# Designing a minibinder for a bacterial NlpC/P60 domain

How can one binder satisfy a surface that mixes aromatic rings, small polar groups and positive charges? This site on a bacterial NlpC/P60 domain-containing protein poses that problem: covering a ring can be favorable, but burying a neighboring polar group without a partner carries a cost.

Target sequence: MKRSYLFFTLLIFLSSCISQKKISKANRVNSVIGNARTYIGTPYKWGGNDKRGIDCSGLLVRSFESVGMKLPRTTSLQIDLGKKVSLKKSKEGDLVFFAFGKSKRKVTHVGLVSNRKNNSDIKFIHASSSKGVIETQLIRDYYLNRIRKIKRVF

Starting minibinder, 93 residues: MTKEEKYEDLSELFNYYMQSFFKTKAKAVREYVLKEIKNPEDRYKFFYKFGRKAFEKFLKKKKKYFKNEKEYKEFVKFMEKQYEKFIKGLADQ

Backbone model:
């Protein structure tokens, strides 16, 4: 009786702790995406860090600040974070890295997966150098053909 | 793909291409101008001239994506404005 009580109490406590960790992670992911969305419409500025102008990696730095995660300032350092994930297994909060320049090996751009409904409907937020901060389809051939790596930092 | 989507995508590629040029081949020039020339209009004139060959090379490589000369020339006119915008942004740093 006493041993059964303690075992049952321990199982309830462990289950609650696991649930809180999952809820906390989901809340942190949603907070990062929400913060990124507050930048929609911000003009692109090479080296920019605020609502007057921001670049791709700067947007990620600002977005992750809200959850106490300090990202490195450059795209080339950000790509080293977390673990590699395939496009098919990508989730909201994943970082997507692109090669837009002359070299397919040189990562030049980063965005944040913001909404994933299925394999044909994946949206991301990024600071577009031509349109400023936007949320748009990742599955467009233009972006899809330029993805180099997807990283999960949560 | 719409004409607007094509132009926006090509403008995005262009901006990263020009950033790469000024971060690598023209790095020393960019750093010198930003340090030693304070007037943004003087910076603009310098960068506009210096970046011109790289800009024209980009345009030439993209010609094959247009059906005919008329559509390509229209794109070039649009891209001239994008080049001016890029150089102004650089001059204002």
């Amino acid at each position: 009786m006493k041993r059964s009580y303690l075992f049952f109490t321990l199982l309830i406590f462990l289950s609650s702790c696991i649930s809180q960790k999952k809820i906390s992670k989901a809340n942190r992911v949603n907070s990062v995406i929400g913060n990124a969305r507050t930048y929609i419409g911000t003009p692109y500025k090479w080296g920019g860090n605020d609502k007057r102008g921001i670049d791709c990696s700067g947007l990620l730095v600002r977005s992750f600040e809200s959850v106490g995660m300090k990202l490195p300032r450059t795209t080339s350092l950000q790509i080293d974070l977390g673990k590699k994930v395939s496009l098919k297994k990508s989730k909201e909060g994943d970082l997507v890295f692109f090669a837009f320049g002359k070299s397919k090996r040189k990562v030049t751009h980063v965005g944040l997966v913001s909404n994933r409904k299925n394999n044909s409907d994946i949206k991301f937020i990024h600071a577009s150098s031509s349109k400023g901060v936007i949320e748009t389809q990742l599955i467009r051939d233009y972006y899809l053909n330029r993805i180099r790596k997807i990283k999960r930092v949560f | 793909m719409t004409k607007e989507e094509k132009y926006e995508d090509l403008s995005e590629l262009f901006n990263y291409y020009m950033q790469s040029f000024f971060k690598t081949k023209a790095k020393a020039v960019r750093e010198y101008v930003l340090k030693e020339i304070k007037n943004p209009e003087d910076r603009y004139k310098f960068f506009y001239k210096f970046g011109r060959k790289a800009f024209e090379k980009f345009l030439k490589k993209k010609k094959k994506y247009f059906k005919n000369e008329k559509e390509y020339k229209e794109f070039v006119k649009f891209m001239e404005k994008q080049y001016e915008k890029f150089i102004k942004g650089l001059a204002d740093q």

The binder's first helix initially runs from target R140 and Y142, past target F100 and S129, to the loop carrying target Y44 and W46. Each step makes one or more swaps in the current lead, the best binder so far. All structures and binding outcomes here are computational estimates, and none has been measured.

## Step 1: D92→E

Q: Does the D92→E variant gain or lose affinity for the target?

A: Neither; predicted affinity is about the same. Binder position 92, in helix 4, makes no steady target contact with either acidic side chain. The starting design remains the current lead.

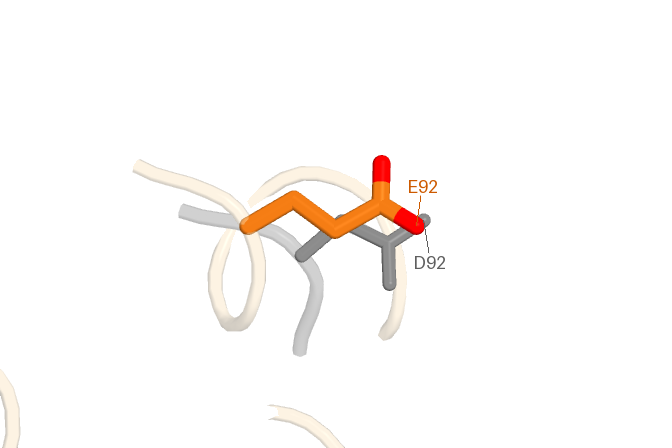
D92→E, with the old side chain gray and the new one orange; target residues, blue in close-ups, are too distant to appear here. Only one of the repeated predictions is pictured each time, with dashes for its possible hydrogen bonds; a bond that most other predictions lack is treated as absent in the text.

## Step 2: L90→K

Q: How would L90→K change the interaction with the target?

A: It is predicted to weaken it. Binder L90, in helix 4, rests against target W46, and the variant cannot be placed reliably. A charged lysine may be a poorer neighbor for the ring here. L90 stays.

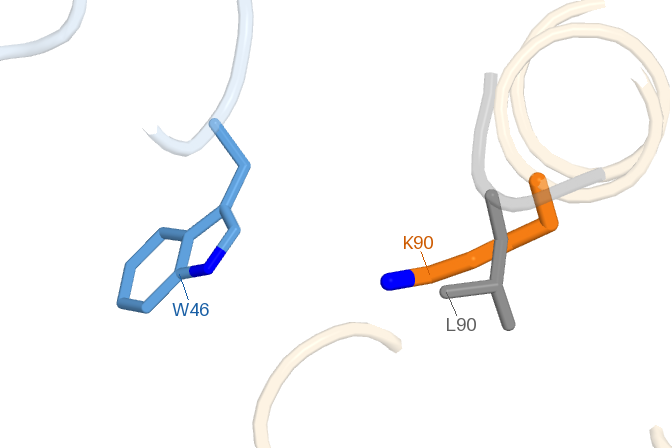
L90→K beside target W46.

## Step 3: Q19→T and F22→V

Q: Which binds more strongly, the current lead or the variant with Q19→T and F22→V?

A: The current lead is predicted to. In binder helix 1, Q19 hydrogen-bonds to target Y44, and both Q19 and F22 touch target W46. The variant has no dependable binding geometry. Its shorter, branched side chains may fall short of the rings, though neither swap is tested alone. Both are dropped.

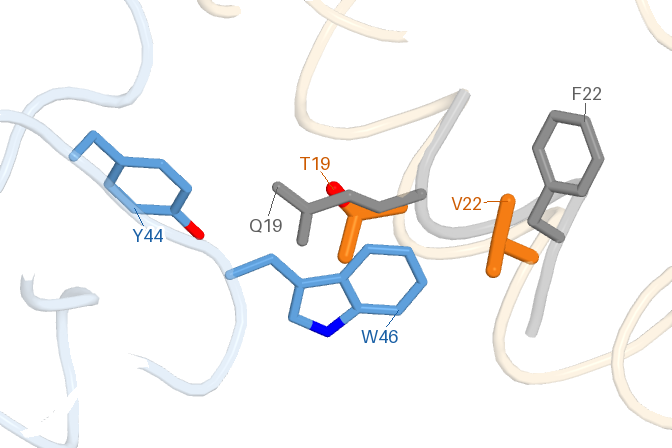
Q19→T and F22→V laid onto the earlier pose, with target Y44 and W46.

## Step 4: E12→M and Q19→W

Q: How would E12→M with Q19→W change the binder's engagement with the target?

A: Modelled engagement weakens. Binder E12, in helix 1, lies against target F100 and hydrogen-bonds to target S128, S129 and Y142. Methionine lacks its carboxylate, while tryptophan at 19 may crowd target Y44 and W46. Either could explain why no convincing pose emerges, and neither is kept.

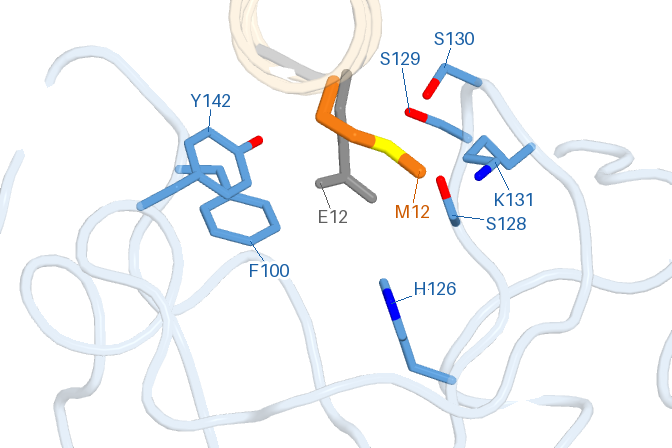
E12→M laid onto the earlier pose, with target residues including F100, S128, S129 and Y142.

## Step 5: Q19→K and K23→N

Q: Does the binder gain or lose affinity with Q19→K and K23→N?

A: It loses predicted affinity, and its placement becomes uncertain. Lysine may not reproduce the hydrogen bond from binder Q19 to target Y44. One helical turn along, asparagine lacks the long carbon chain that K23 can lay against target W46. The current lead stands.

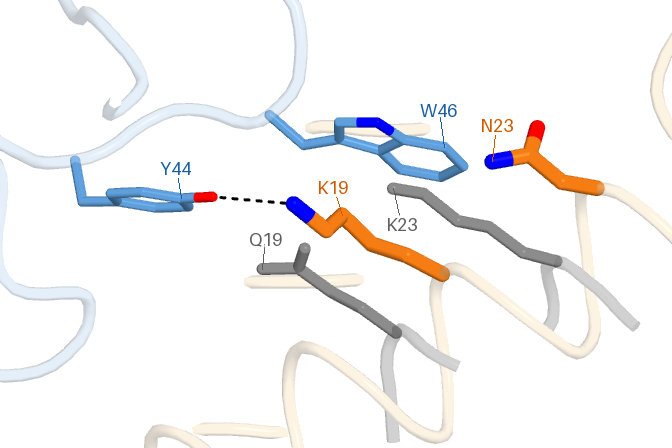
Q19→K and K23→N near target Y44 and W46.

## Step 6: N15→Q

Q: What would N15→Q do to the interaction?

A: It is predicted to strengthen it. Binder N15, in helix 1, hydrogen-bonds to the backbone of target S129. Glutamine, one methylene longer, gives up that bond but touches both target S129 and Y44.

The pose also shifts. Binder M1 and E5 meet target Y142, and E5 forms a salt bridge with target R140, while binder E8 loses its contacts with target S130 and K131. The gain may therefore reflect the whole rearrangement. Q15 is carried forward.

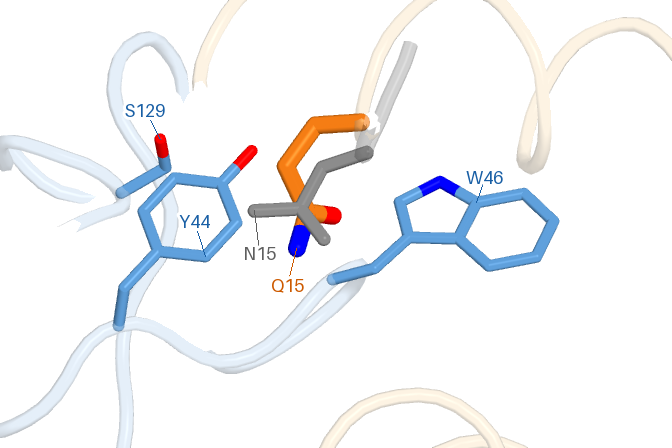
N15→Q with target Y44, W46 and S129, the old binder laid onto the new pose.

## Step 7: M1→W and F86→W

Q: How does the variant with M1→W and F86→W rank against the current lead?

A: The current lead is predicted to bind far more strongly. Binder M1, at the chain's start, touches target Y142, and F86, in binder helix 4, touches target W46. The variant finds no reliable pose, perhaps because tryptophan is too bulky at one or both places. Both swaps are dropped.

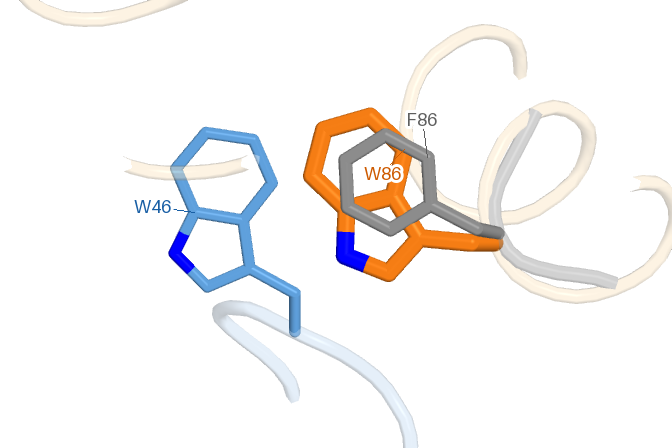
F86→W laid onto the earlier pose, beside target W46.

## Step 8: S11→N and Q15→H

Q: How would S11→N with Q15→H alter engagement?

A: Computed engagement weakens sharply. Binder S11, in helix 1, sits against target S130 and makes a backbone hydrogen bond with target S129, which binder Q15 also touches. This close approach may not accommodate a larger residue at 11 or a rigid ring at 15, but the variant's pose is too uncertain to tell. Neither swap is kept.

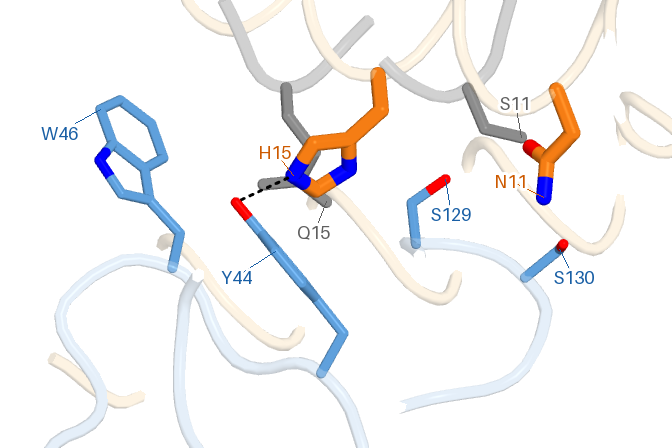
S11→N and Q15→H with target Y44, W46, S129 and S130.

## Step 9: E12→Q and K23→Y

Q: Is affinity gained or lost with E12→Q and K23→Y?

A: Much of the predicted affinity is lost, along with any clear pose. Binder E12 now hydrogen-bonds to both backbone and side chain of target S129, and a neutral amide may accept those bonds less well. Tyrosine at 23 could also crowd target W46. The current lead is unchanged.

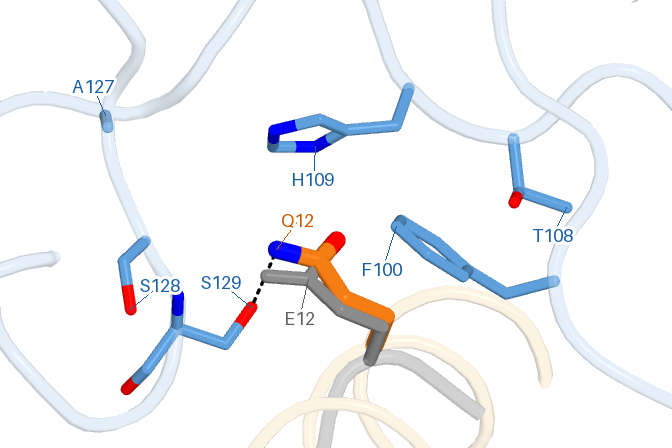
E12→Q among target F100, T108, H109, A127, S128 and S129.

## Step 10: D9→L and K23→L

Q: How would D9→L with K23→L change the interaction?

A: The pair is expected to strengthen it. In binder helix 1, L9 gives up aspartate's salt bridge to target R146, keeps the contacts with target Y142 and adds packing against target F100. Binder L23 touches target W46 as lysine did, while binder L13 loses contact with target G101. Nonpolar side chains plausibly suit these aromatic neighbors, although the credit cannot be divided. Both swaps join the current lead.

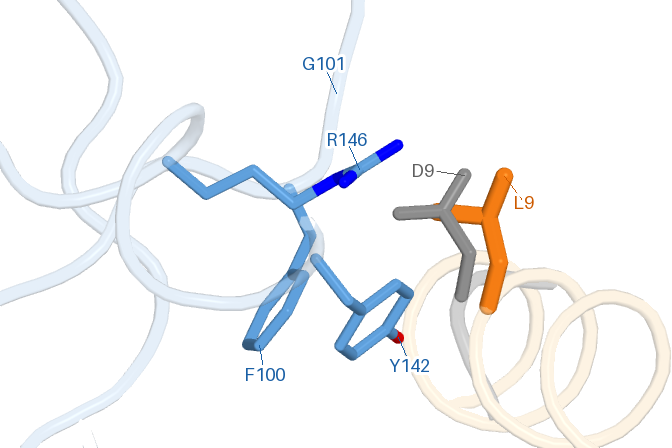
D9→L with target F100, G101, Y142 and R146.

## Step 11: S11→H and Q19→I

Q: Which is the stronger binder, the variant with S11→H and Q19→I or the current lead?

A: The current lead, by a wide predicted margin. Binder S11 fits against target S129 and S130, where histidine may be too large. Binder Q19 hydrogen-bonds to target Y44 and W46, which an isoleucine side chain cannot do. The variant has no trustworthy placement and is set aside.

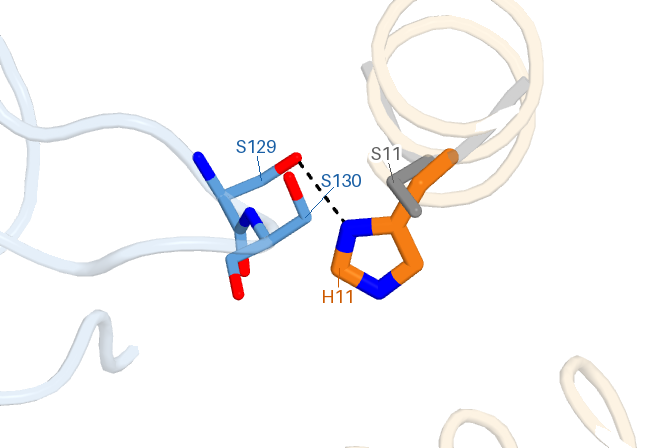
S11→H beside target S129 and S130.

## Step 12: L13→Q and Q93→R

Q: What happens to engagement with L13→Q and Q93→R?

A: It strengthens in the prediction. Binder position 13, in helix 1, trades packing against target F100 for a hydrogen bond to that residue's backbone. At the binder's tail, Q93 only grazes target W46 and G47, whereas R93 lies against W46 and hydrogen-bonds to its backbone.

Elsewhere, binder L9 gains contact with target R146, and binder D92 loses a salt bridge to target K45. The new backbone bonds may outweigh the losses, though neither swap is isolated. Both are kept.

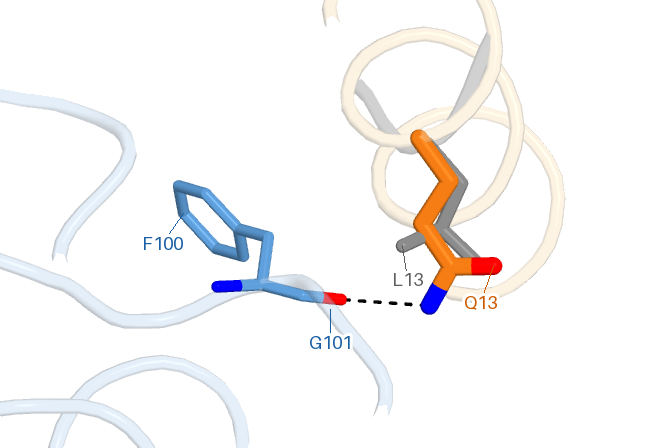
L13→Q beside target F100 and G101.

## Step 13: Q15→D and L23→E

Q: Does affinity rise or fall with Q15→D and L23→E?

A: Predicted affinity falls. The contacts do not explain this: both positions keep their packing partners, and binder D15 even adds a hydrogen bond to target Y44. One possibility is the cost of stripping water from carboxylates beside aromatic rings. Q15 and L23 stay.

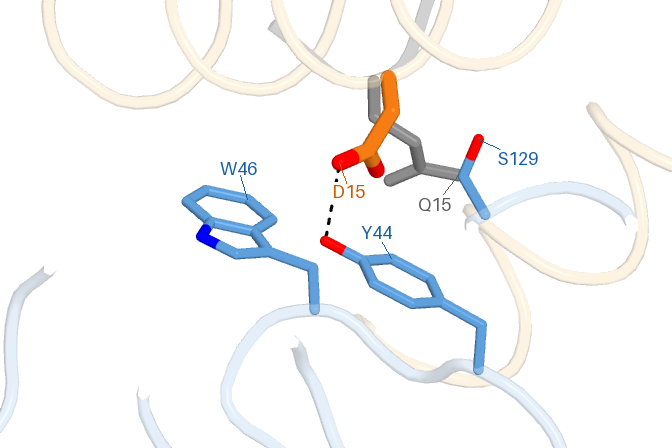
Q15→D with target Y44, W46 and S129.

## Step 14: Y16→I and E41→K

Q: How would Y16→I with E41→K affect the interaction?

A: The modelled interaction strengthens. In the current lead, Y16 of helix 1 touches target K106 and T108. Isoleucine keeps T108 and exchanges K106 for target F100, perhaps a better nonpolar match. Binder position 41, in helix 3, has no steady contact before or after, but an indirect contribution remains possible. Both swaps are carried forward.

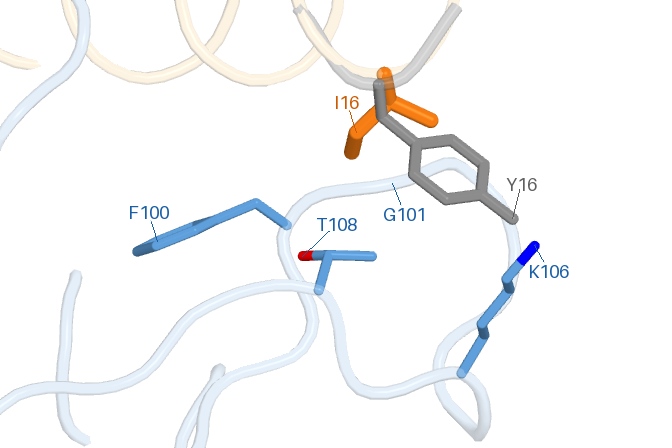
Y16→I with target F100, G101, K106 and T108.

## Step 15: D92→E

Q: In this new background, which binds more strongly, the D92→E variant or the current lead?

A: Neither; they look equivalent in the prediction. Binder D92 only brushes target K45, and the longer glutamate forms a salt bridge with it. Competition from water may leave that bridge little net value. D92 stays.

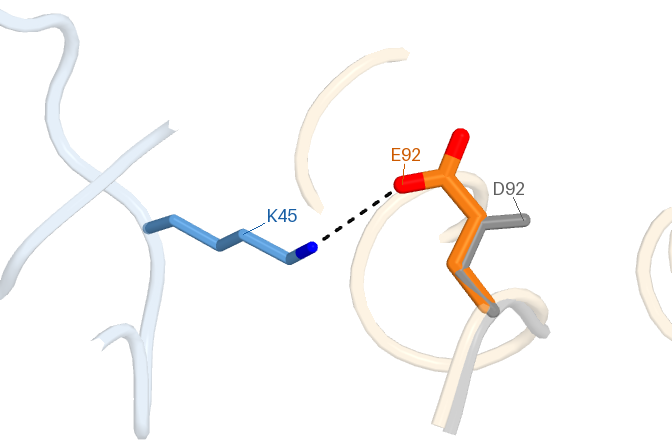
D92→E beside target K45.

## Step 16: K6→L

Q: How would K6→L change the binder's engagement?

A: It leaves predicted engagement essentially unchanged. Although in helix 1, binder position 6 makes no lasting target contact with either side chain. Binder S11 exchanges packing for a hydrogen bond with target S129, without evident benefit. K6 stays.

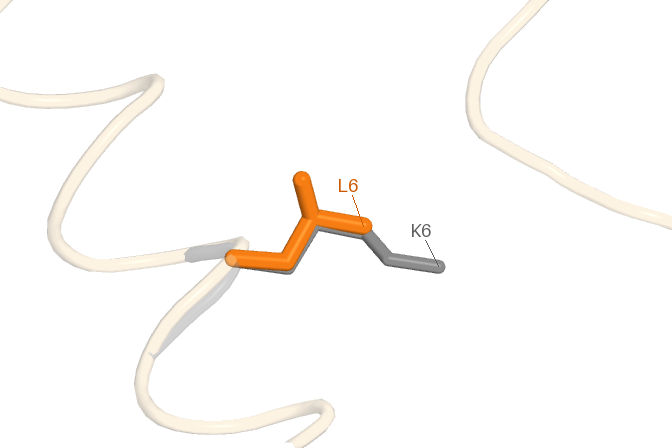
K6→L, with no target residue near enough to draw.

## Step 17: K61→E and E84→K

Q: Does the variant with K61→E and E84→K gain or lose affinity?

A: Neither; computed affinity is about the same. In binder helix 3, E61 just grazes target K102, where lysine had no steady contact. Position 84, in binder helix 4, stays off the interface. Binder S11 again gains a hydrogen bond to target S129, but the current lead stands.

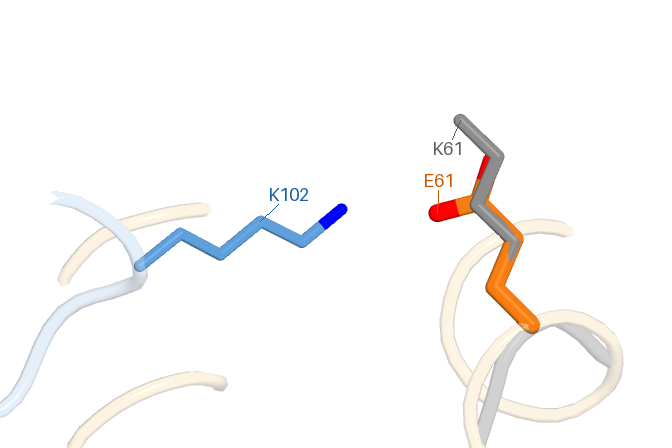
K61→E near target K102.

## What this target wants

The best design comes from step 12's lead with the swaps of step 14. In all it carries D9→L, L13→Q, N15→Q, Y16→I, K23→L, E41→K and Q93→R. It is predicted to bind far better than the start, with a confidently modelled interface.

Final sequence: MTKEEKYELLSEQFQIYMQSFFLTKAKAVREYVLKEIKNPKDRYKFFYKFGRKAFEKFLKKKKKYFKNEKEYKEFVKFMEKQYEKFIKGLADR

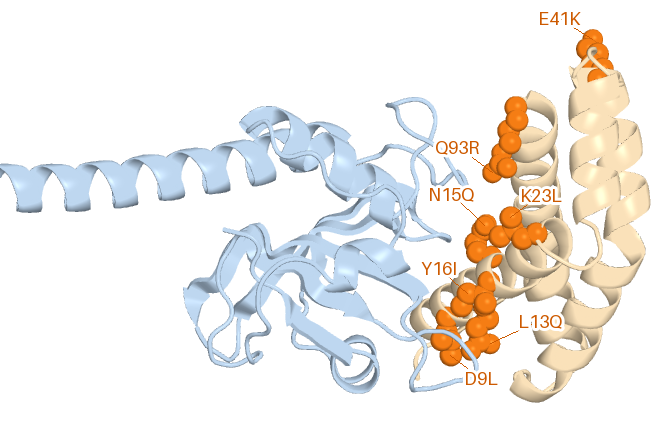
The final complex, with the target pale blue, the binder pale orange and side chains that differ from the start as orange spheres.

The predictions favor an interface carried by binder helix 1, with aliphatic side chains against the aromatic rings: L9 and I16 at target F100, and L23 at target W46. Binder F22, F86 and R93 complete the cover of that tryptophan.

They also favor well-placed polar groups. Binder S11 is small enough to approach target S129, and binder E12 hydrogen-bonds to it. Glutamines at 13, 15 and 19 meet the backbone of target F100 and the loop around target Y44, while acidic binder residues E4 and E5 pair with target K131 and R140.

The predictions discourage lysine at 90 and, on the evidence of paired swaps only, replacing E12 or Q19, enlarging S11, placing tryptophans at 1 and 86, or placing acids at 15 and 23. An added salt bridge at the rim, as at position 92, brings no clear predicted gain.